Designing a minibinder for a Streptomyces polyketide synthase

The target is a polyketide synthase, possibly a single domain of it, from an unclassified Streptomyces.

Target sequence: MSSNIHPHSQEGLEAWLAEQIATHVGVPSGQILPDVDFADHGLESVSAFVLCGDIETYLDLAIEPTAAWDHPTVRALAQYLRGQLDLRDGPELSGLGSAKDHGGAGS

Starting binder, the first working design: SNMSPEELEELKALIPRLEAYREAVTEEKERRRRRAESAEERERVDDLGDYIDDLVRQLAELKEQVAAAQ

Predicted complex (target, then binder):
């Protein structure tokens, strides 16, 4: 790894999620703790819905409508998203992040 | 409540998306209800039902705010 934190690593996803949640609840992102339930941060279900839409846009990823309820902390949701990215991209694409999507003369 | 014209338009656009979301999470809850095989799984489904009830209350509040601001 040649960088500090990759955007889609577990830590990168945690940081990004904390920033989004902090914006929704109106606090600095450092106050969003990775093992505290979203509800205890004051994140309401409407905001959780908006967060899920932001996640789908940010990661170009379809997630279950209940994802934030099923995984109600920054750490848990980031773990879920990391796993979904692995399933979508496959292990051969997740090594260093670089992808050969165009595979030379693929299309 | 009092909101700017921009906030009002954002809320008006958000409401139908929230209704679709409420429908989607309700369908997922019903799916889990049909699949639940243990007391623990059924309790989780009931808890999801409570989440949906809270969402319904919040959506109703947003609709009232929009109506009051128009």

Every structure and every conclusion about binding here is computed, not measured.

1. Were the binder to carry V to A at position 25 and L to Q at position 55, how would it fare against the working design? Result: Likely worse, so neither is kept. In helix 1, V25 touches target P65 and T66, but alanine reaches only P65. In helix 2, L55 lies against target S45 and V46; glutamine trades V46 for F49 and hydrogen-bonds to the S45 backbone. Binder L14 moves from target F49 to V50, R17 leaves F49, L18 leaves V46, and Y21 gains a hydrogen bond to target E56. The new polar bonds may not repay the lost nonpolar contact, though neither replacement can be singled out.

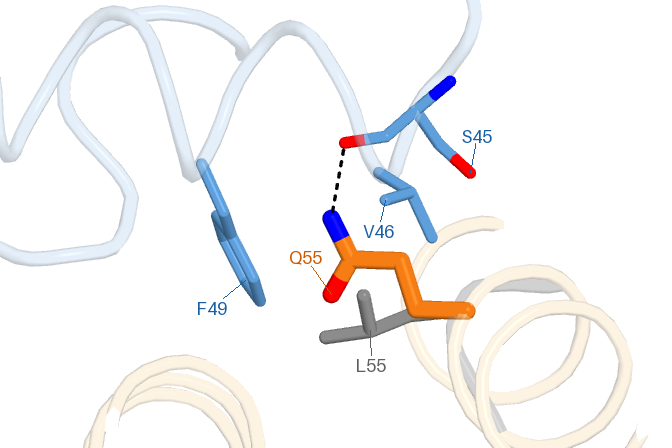
L to Q at position 55 near target S45, V46 and F49, with the old binder laid onto the new pose, the old side chain gray, the new one orange and target residues blue. These views use one predicted model apiece and draw its polar contacts as dashes; some don't hold up in repeat predictions, and the text doesn't count them.

2. Do R to M at position 32 and D to M at position 54 give better predicted affinity than the working design has? Result: No, far poorer, and both are dropped. R32, in helix 1, hydrogen-bonds to target T66 and forms a salt bridge with target D70, while binder D54, in helix 2, only grazes target S45. The candidate cannot be placed reliably on the target, so its contacts are unknown. Methionine can replace neither arginine bond, making position 32 the likelier, though unproven, cause.

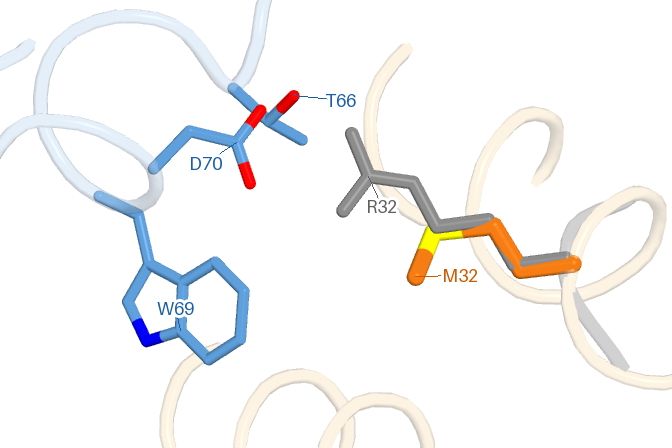
R to M at position 32, laid onto the earlier pose beside target T66, W69 and D70.

3. Does L to W at position 18 reduce the binder's predicted affinity? Result: Yes, greatly, so leucine stays. Both side chains reach from helix 1 to target V46 and F49, and the only loss is binder Q58's contact with target E44. That hardly explains so large a drop; the bulky indole may fit this nonpolar patch poorly.

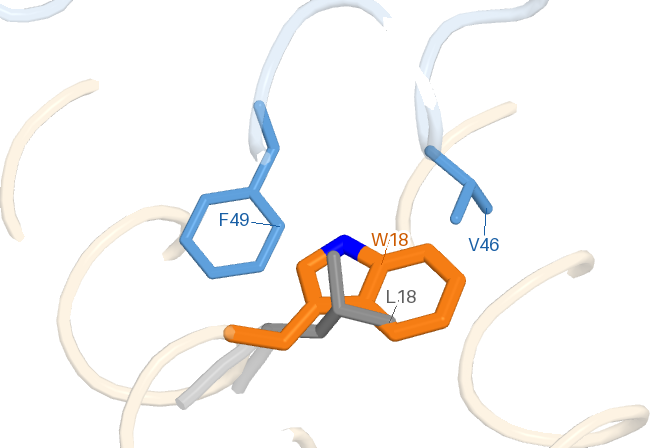
L to W at position 18, with target V46 and F49.

4. With Y to R at position 51, how would the binder compare with the working design? Result: Likely far worse, and the candidate is set aside. Y51, in helix 2, rests against target S45 and W69. Arginine still touches W69 and has a backbone hydrogen bond to S45, but binder R44 loses W69. A flexible, charged chain is probably a poor substitute for a flat ring beside the target's tryptophan.

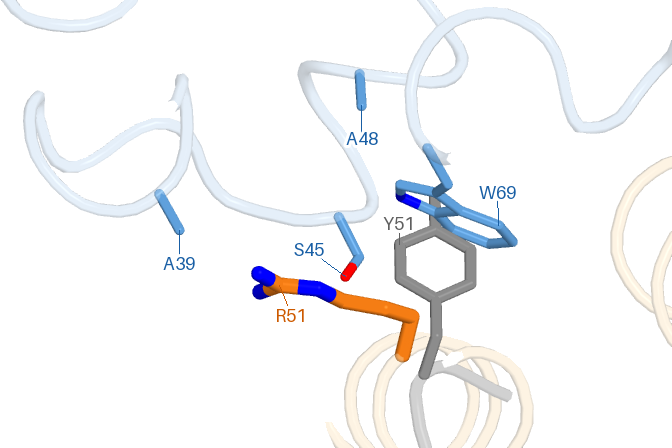
Y to R at position 51, with target A39, S45, A48 and W69.

5. Is L to A at position 55 expected to improve affinity? Result: Yes, and this candidate becomes the working design. Alanine gives up leucine's contacts with target S45 and V46 and meets F49 instead. Binder R22 also gains F49 and Y21 gains target C52, while R17 leaves F49 and L14 shifts from it to V50. A small side chain plausibly lets the helices settle more comfortably around the target's phenylalanine.

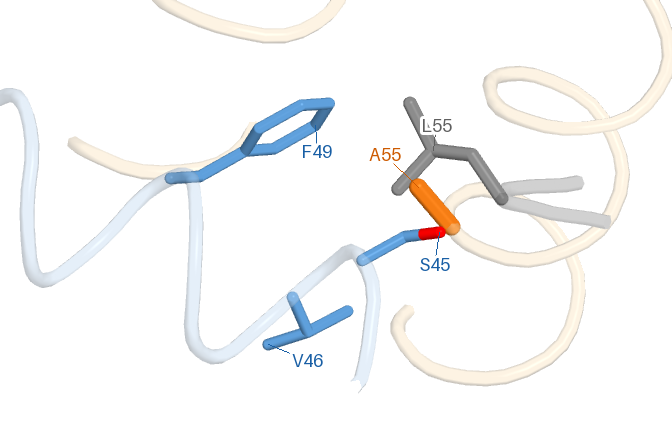
L to A at position 55, with target S45, V46 and F49.

6. Does Y to S at position 51 weaken predicted binding? Result: Yes, by a wide margin, so it is discarded. In the working design, Y51 spans target S45, F49 and W69. Serine retains the backbone hydrogen bond to S45 and adds a hydrogen bond to W69, but rests only against W69. Binder A55 gains S45, while L18, L48 and Q58 lose target V46, T66 and E44, respectively. As with arginine, polar bonding seems unable to make up for the ring.

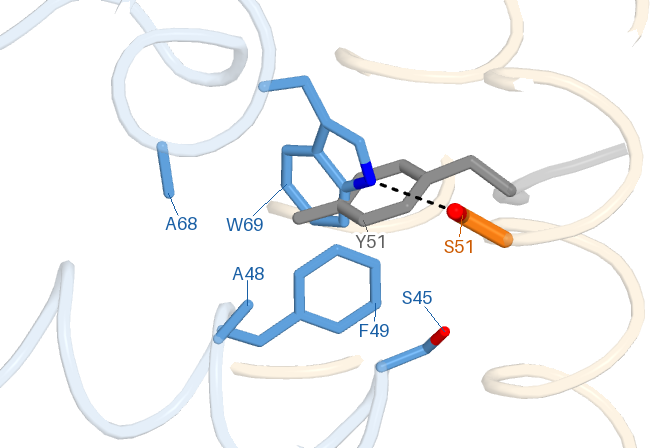
Y to S at position 51, with target S45, A48, F49, A68 and W69.

7. How would a binder carrying D to I at position 47 fare? Result: Likely worse than the working design, which stands. D47, in helix 2, now only skims target W69. Isoleucine makes fuller contact with it, but binder L18 loses target V46. Added nonpolar contact in one place may disturb the fit in another, although the contacts do not settle the cause.

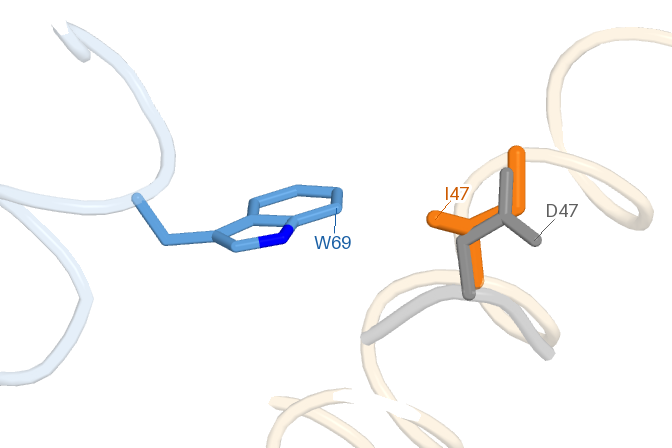
D to I at position 47, with target W69.

8. Do V to E at position 25 and E to N at position 28 raise the predicted affinity? Result: No, it is far poorer, and neither is adopted. V25 sits against target F49 and P65. Binder E28, further along helix 1, touches target T66 and lies near the like-charged E64. The model finds no trustworthy placement for the candidate. Asparagine should ease that repulsion, but putting glutamate among nonpolar rings could cost much more; the two effects cannot be separated here.

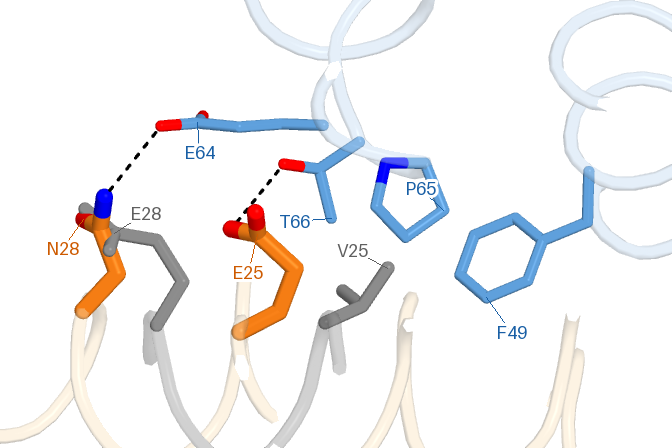
V to E at position 25 and E to N at position 28, with target F49, E64, P65 and T66.

9. Do Y to S at position 21 and Y to F at position 51 reduce the predicted affinity? Result: No, they raise it, and both join A55 in the working design. Y21, in helix 1, touches target F49, C52 and P65 and hydrogen-bonds to target E56; serine keeps only F49. F51 preserves tyrosine's contacts with target S45, F49 and W69, including the backbone hydrogen bond to S45, and adds A48. A ring without a hydroxyl may suit this largely nonpolar site, and serine may relieve crowding, but the credit belongs to the pair.

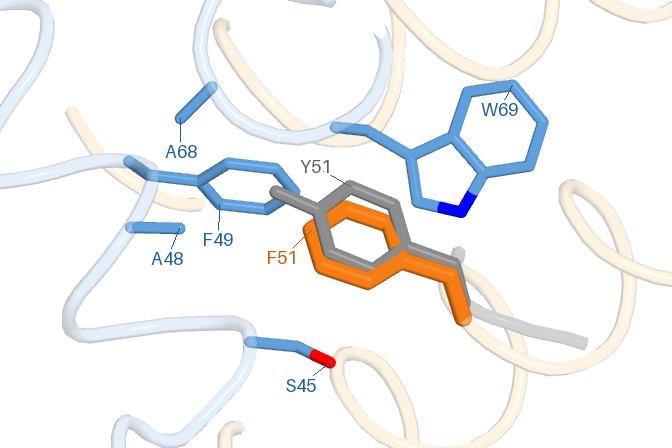
Y to F at position 51, with target S45, A48, F49, A68 and W69.

10. Were the binder to carry L to K at position 18, how would it compare? Result: Likely far worse, so the working design is unchanged. Leucine contacts target F49, whereas lysine lies against V46 and V50, and binder L14 loses V50. Binder A55 gains target S45 and V46, and L59 gains V46. Those gains probably cannot offset leaving F49 and bringing a charge onto a nonpolar surface.

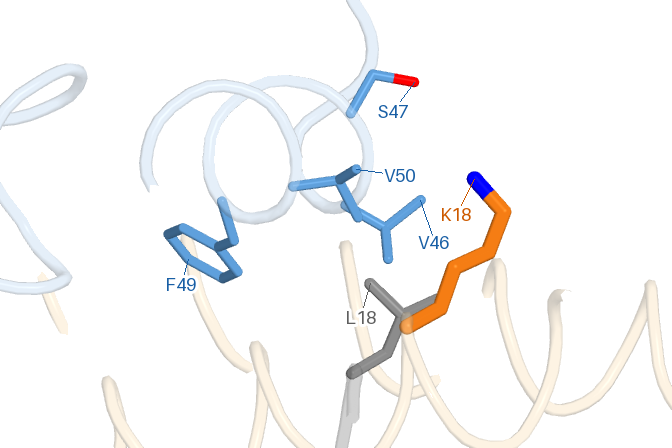
L to K at position 18, with target V46, S47, F49 and V50.

11. Do L to I at position 18 and A to Y at position 55 give better computed affinity? Result: No, far poorer, and both are rejected. Isoleucine leaves target F49 for V46 and V50. Tyrosine extends from F49 to S45 and V46, with a backbone hydrogen bond to S45. Binder D54 and Q58 gain hydrogen bonds to target S45, but the backbone-mediated ones from F51 and Q58 disappear, as does R22's contact with F49. Renewed bulk at 55 may wedge the helix out of place, though isoleucine could also be responsible.

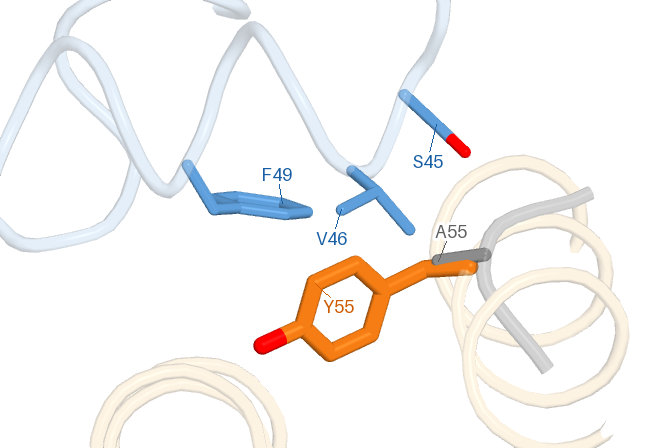
A to Y at position 55, with target S45, V46 and F49.

12. Do L to I at position 18 and R to L at position 32 lower the predicted affinity? Result: Yes, sharply, so neither is carried forward. I18 again swaps target F49 for V46 and V50. L32 loses arginine's bonds to target T66 and D70 and finds no lasting partner. Binder R44 takes up a salt bridge with D70 and A55 gains target S45, without rescuing the candidate. Either replacement, or both, could account for the drop.

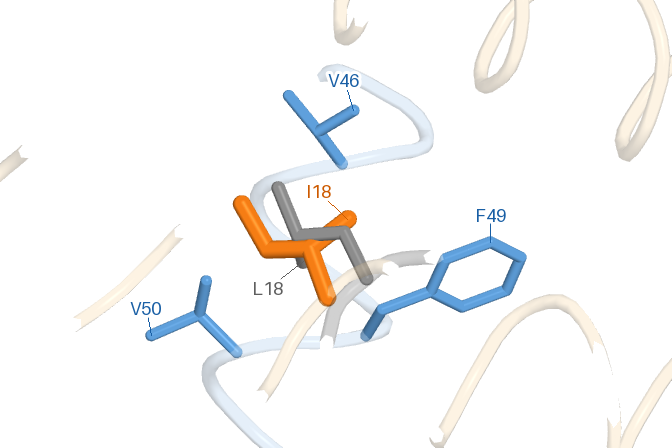
L to I at position 18, with target V46, F49 and V50.

13. How would the binder fare with L to R at position 18 and D to I at position 54? Result: Likely far worse, and the working design is retained. Arginine leaves target F49 and touches only V50, while binder L14 loses V50 and R22 loses F49. Isoleucine, like the aspartate before it, just brushes target S45. The resemblance to lysine's result points toward position 18, without proving it.

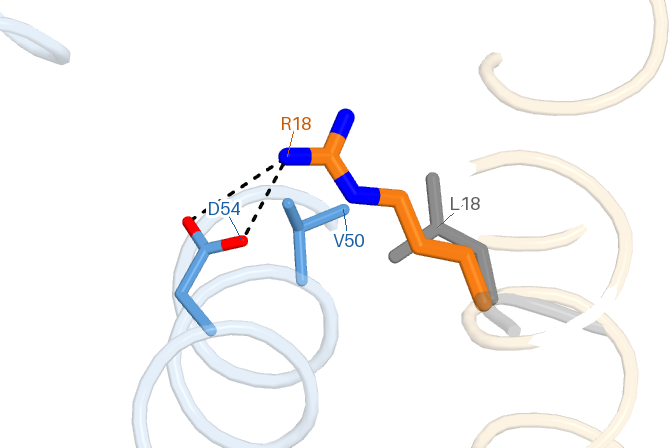
L to R at position 18 beside the target's V50 and D54, with the old binder laid onto the new pose.

14. Does A to L at position 24 improve the predicted affinity? Result: No, it is about equal, so alanine stays. Both side chains touch target P65 from helix 1, and nothing else changes. The position seems to have room for extra bulk but offers it no new partner.

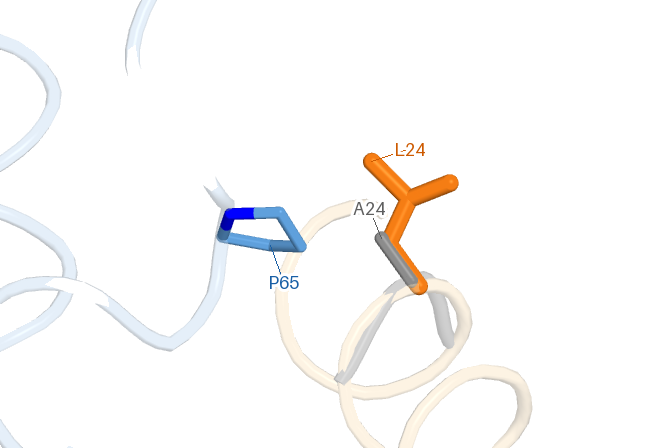
A to L at position 24, with target P65.

15. Does S to P at position 21 reduce the modelled affinity? Result: Yes, greatly, and serine is kept. Proline loses target F49 and makes only glancing contact with P65. Binder R22 also loses F49, F51 loses its backbone hydrogen bond to target S45, and Q58 leaves target E44. New links form from binder L18 to target V50, A55 to S45, and R17 to residue D54. Proline lacks the backbone NH that a helix needs, so it may distort helix 1 and unsettle the interface.

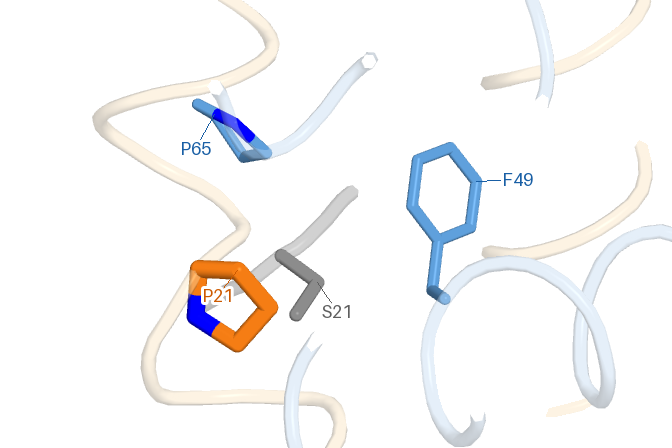
S to P at position 21, with target F49 and P65.

16. Were the binder to carry D to H at position 47 and Q to E at position 58, how would it fare? Result: Likely on par with the working design, so neither is taken up. Histidine, like aspartate, scarcely reaches target W69. In helix 2, E58 keeps glutamine's contacts with target E44 and V46 and its hydrogen bonds to the S45 and V46 backbone. It adds contact with S45 but brings a negative charge near E44. The preserved bonds may explain the tie.

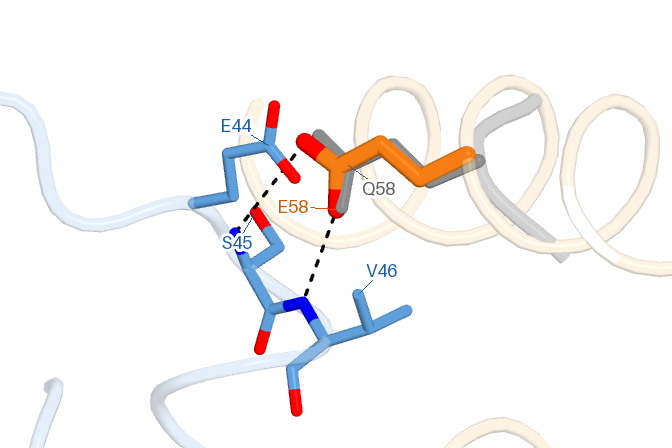
Q to E at position 58, with target E44, S45 and V46.

The best design overall is candidate 9, which carries Y to S at position 21, Y to F at position 51 and L to A at position 55. It has a confidently modelled interface and is predicted to bind better than the starting binder.

Final sequence: SNMSPEELEELKALIPRLEASREAVTEEKERRRRRAESAEERERVDDLGDFIDDAVRQLAELKEQVAAAQ

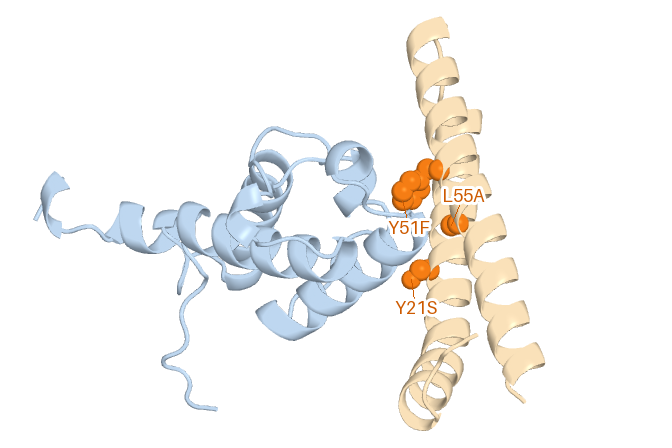
The final complex, with the target pale blue, the binder pale orange and the side chains that differ from the start as orange spheres.

The predictions favor a close, mostly nonpolar fit around target F49 and W69. On the binder, that means an aromatic ring at 51, leucine at 18 and a small side chain at 55. Phenylalanine at 51 is favored together with serine at 21. Binder R22 and V25 also meet F49, with V25 extending to target P65 and T66, while L14 covers target V50, and R44 and L48 flank W69.

At the polar ends, the predictions favor keeping binder R32 for target T66 and D70, although it is never replaced alone. They also support a side chain at 58 that can hydrogen-bond to the backbone of target S45 and V46. Position 24 accepts alanine or leucine.

The predictions disfavor tryptophan or lysine at 18, arginine or serine at 51, proline at 21 and isoleucine at 47. Paired replacements also suggest avoiding isoleucine or arginine at 18, alanine or glutamate at 25, and glutamine or tyrosine at 55. On this target, added contacts seem to count for less than how well the side chains fit around F49 and W69.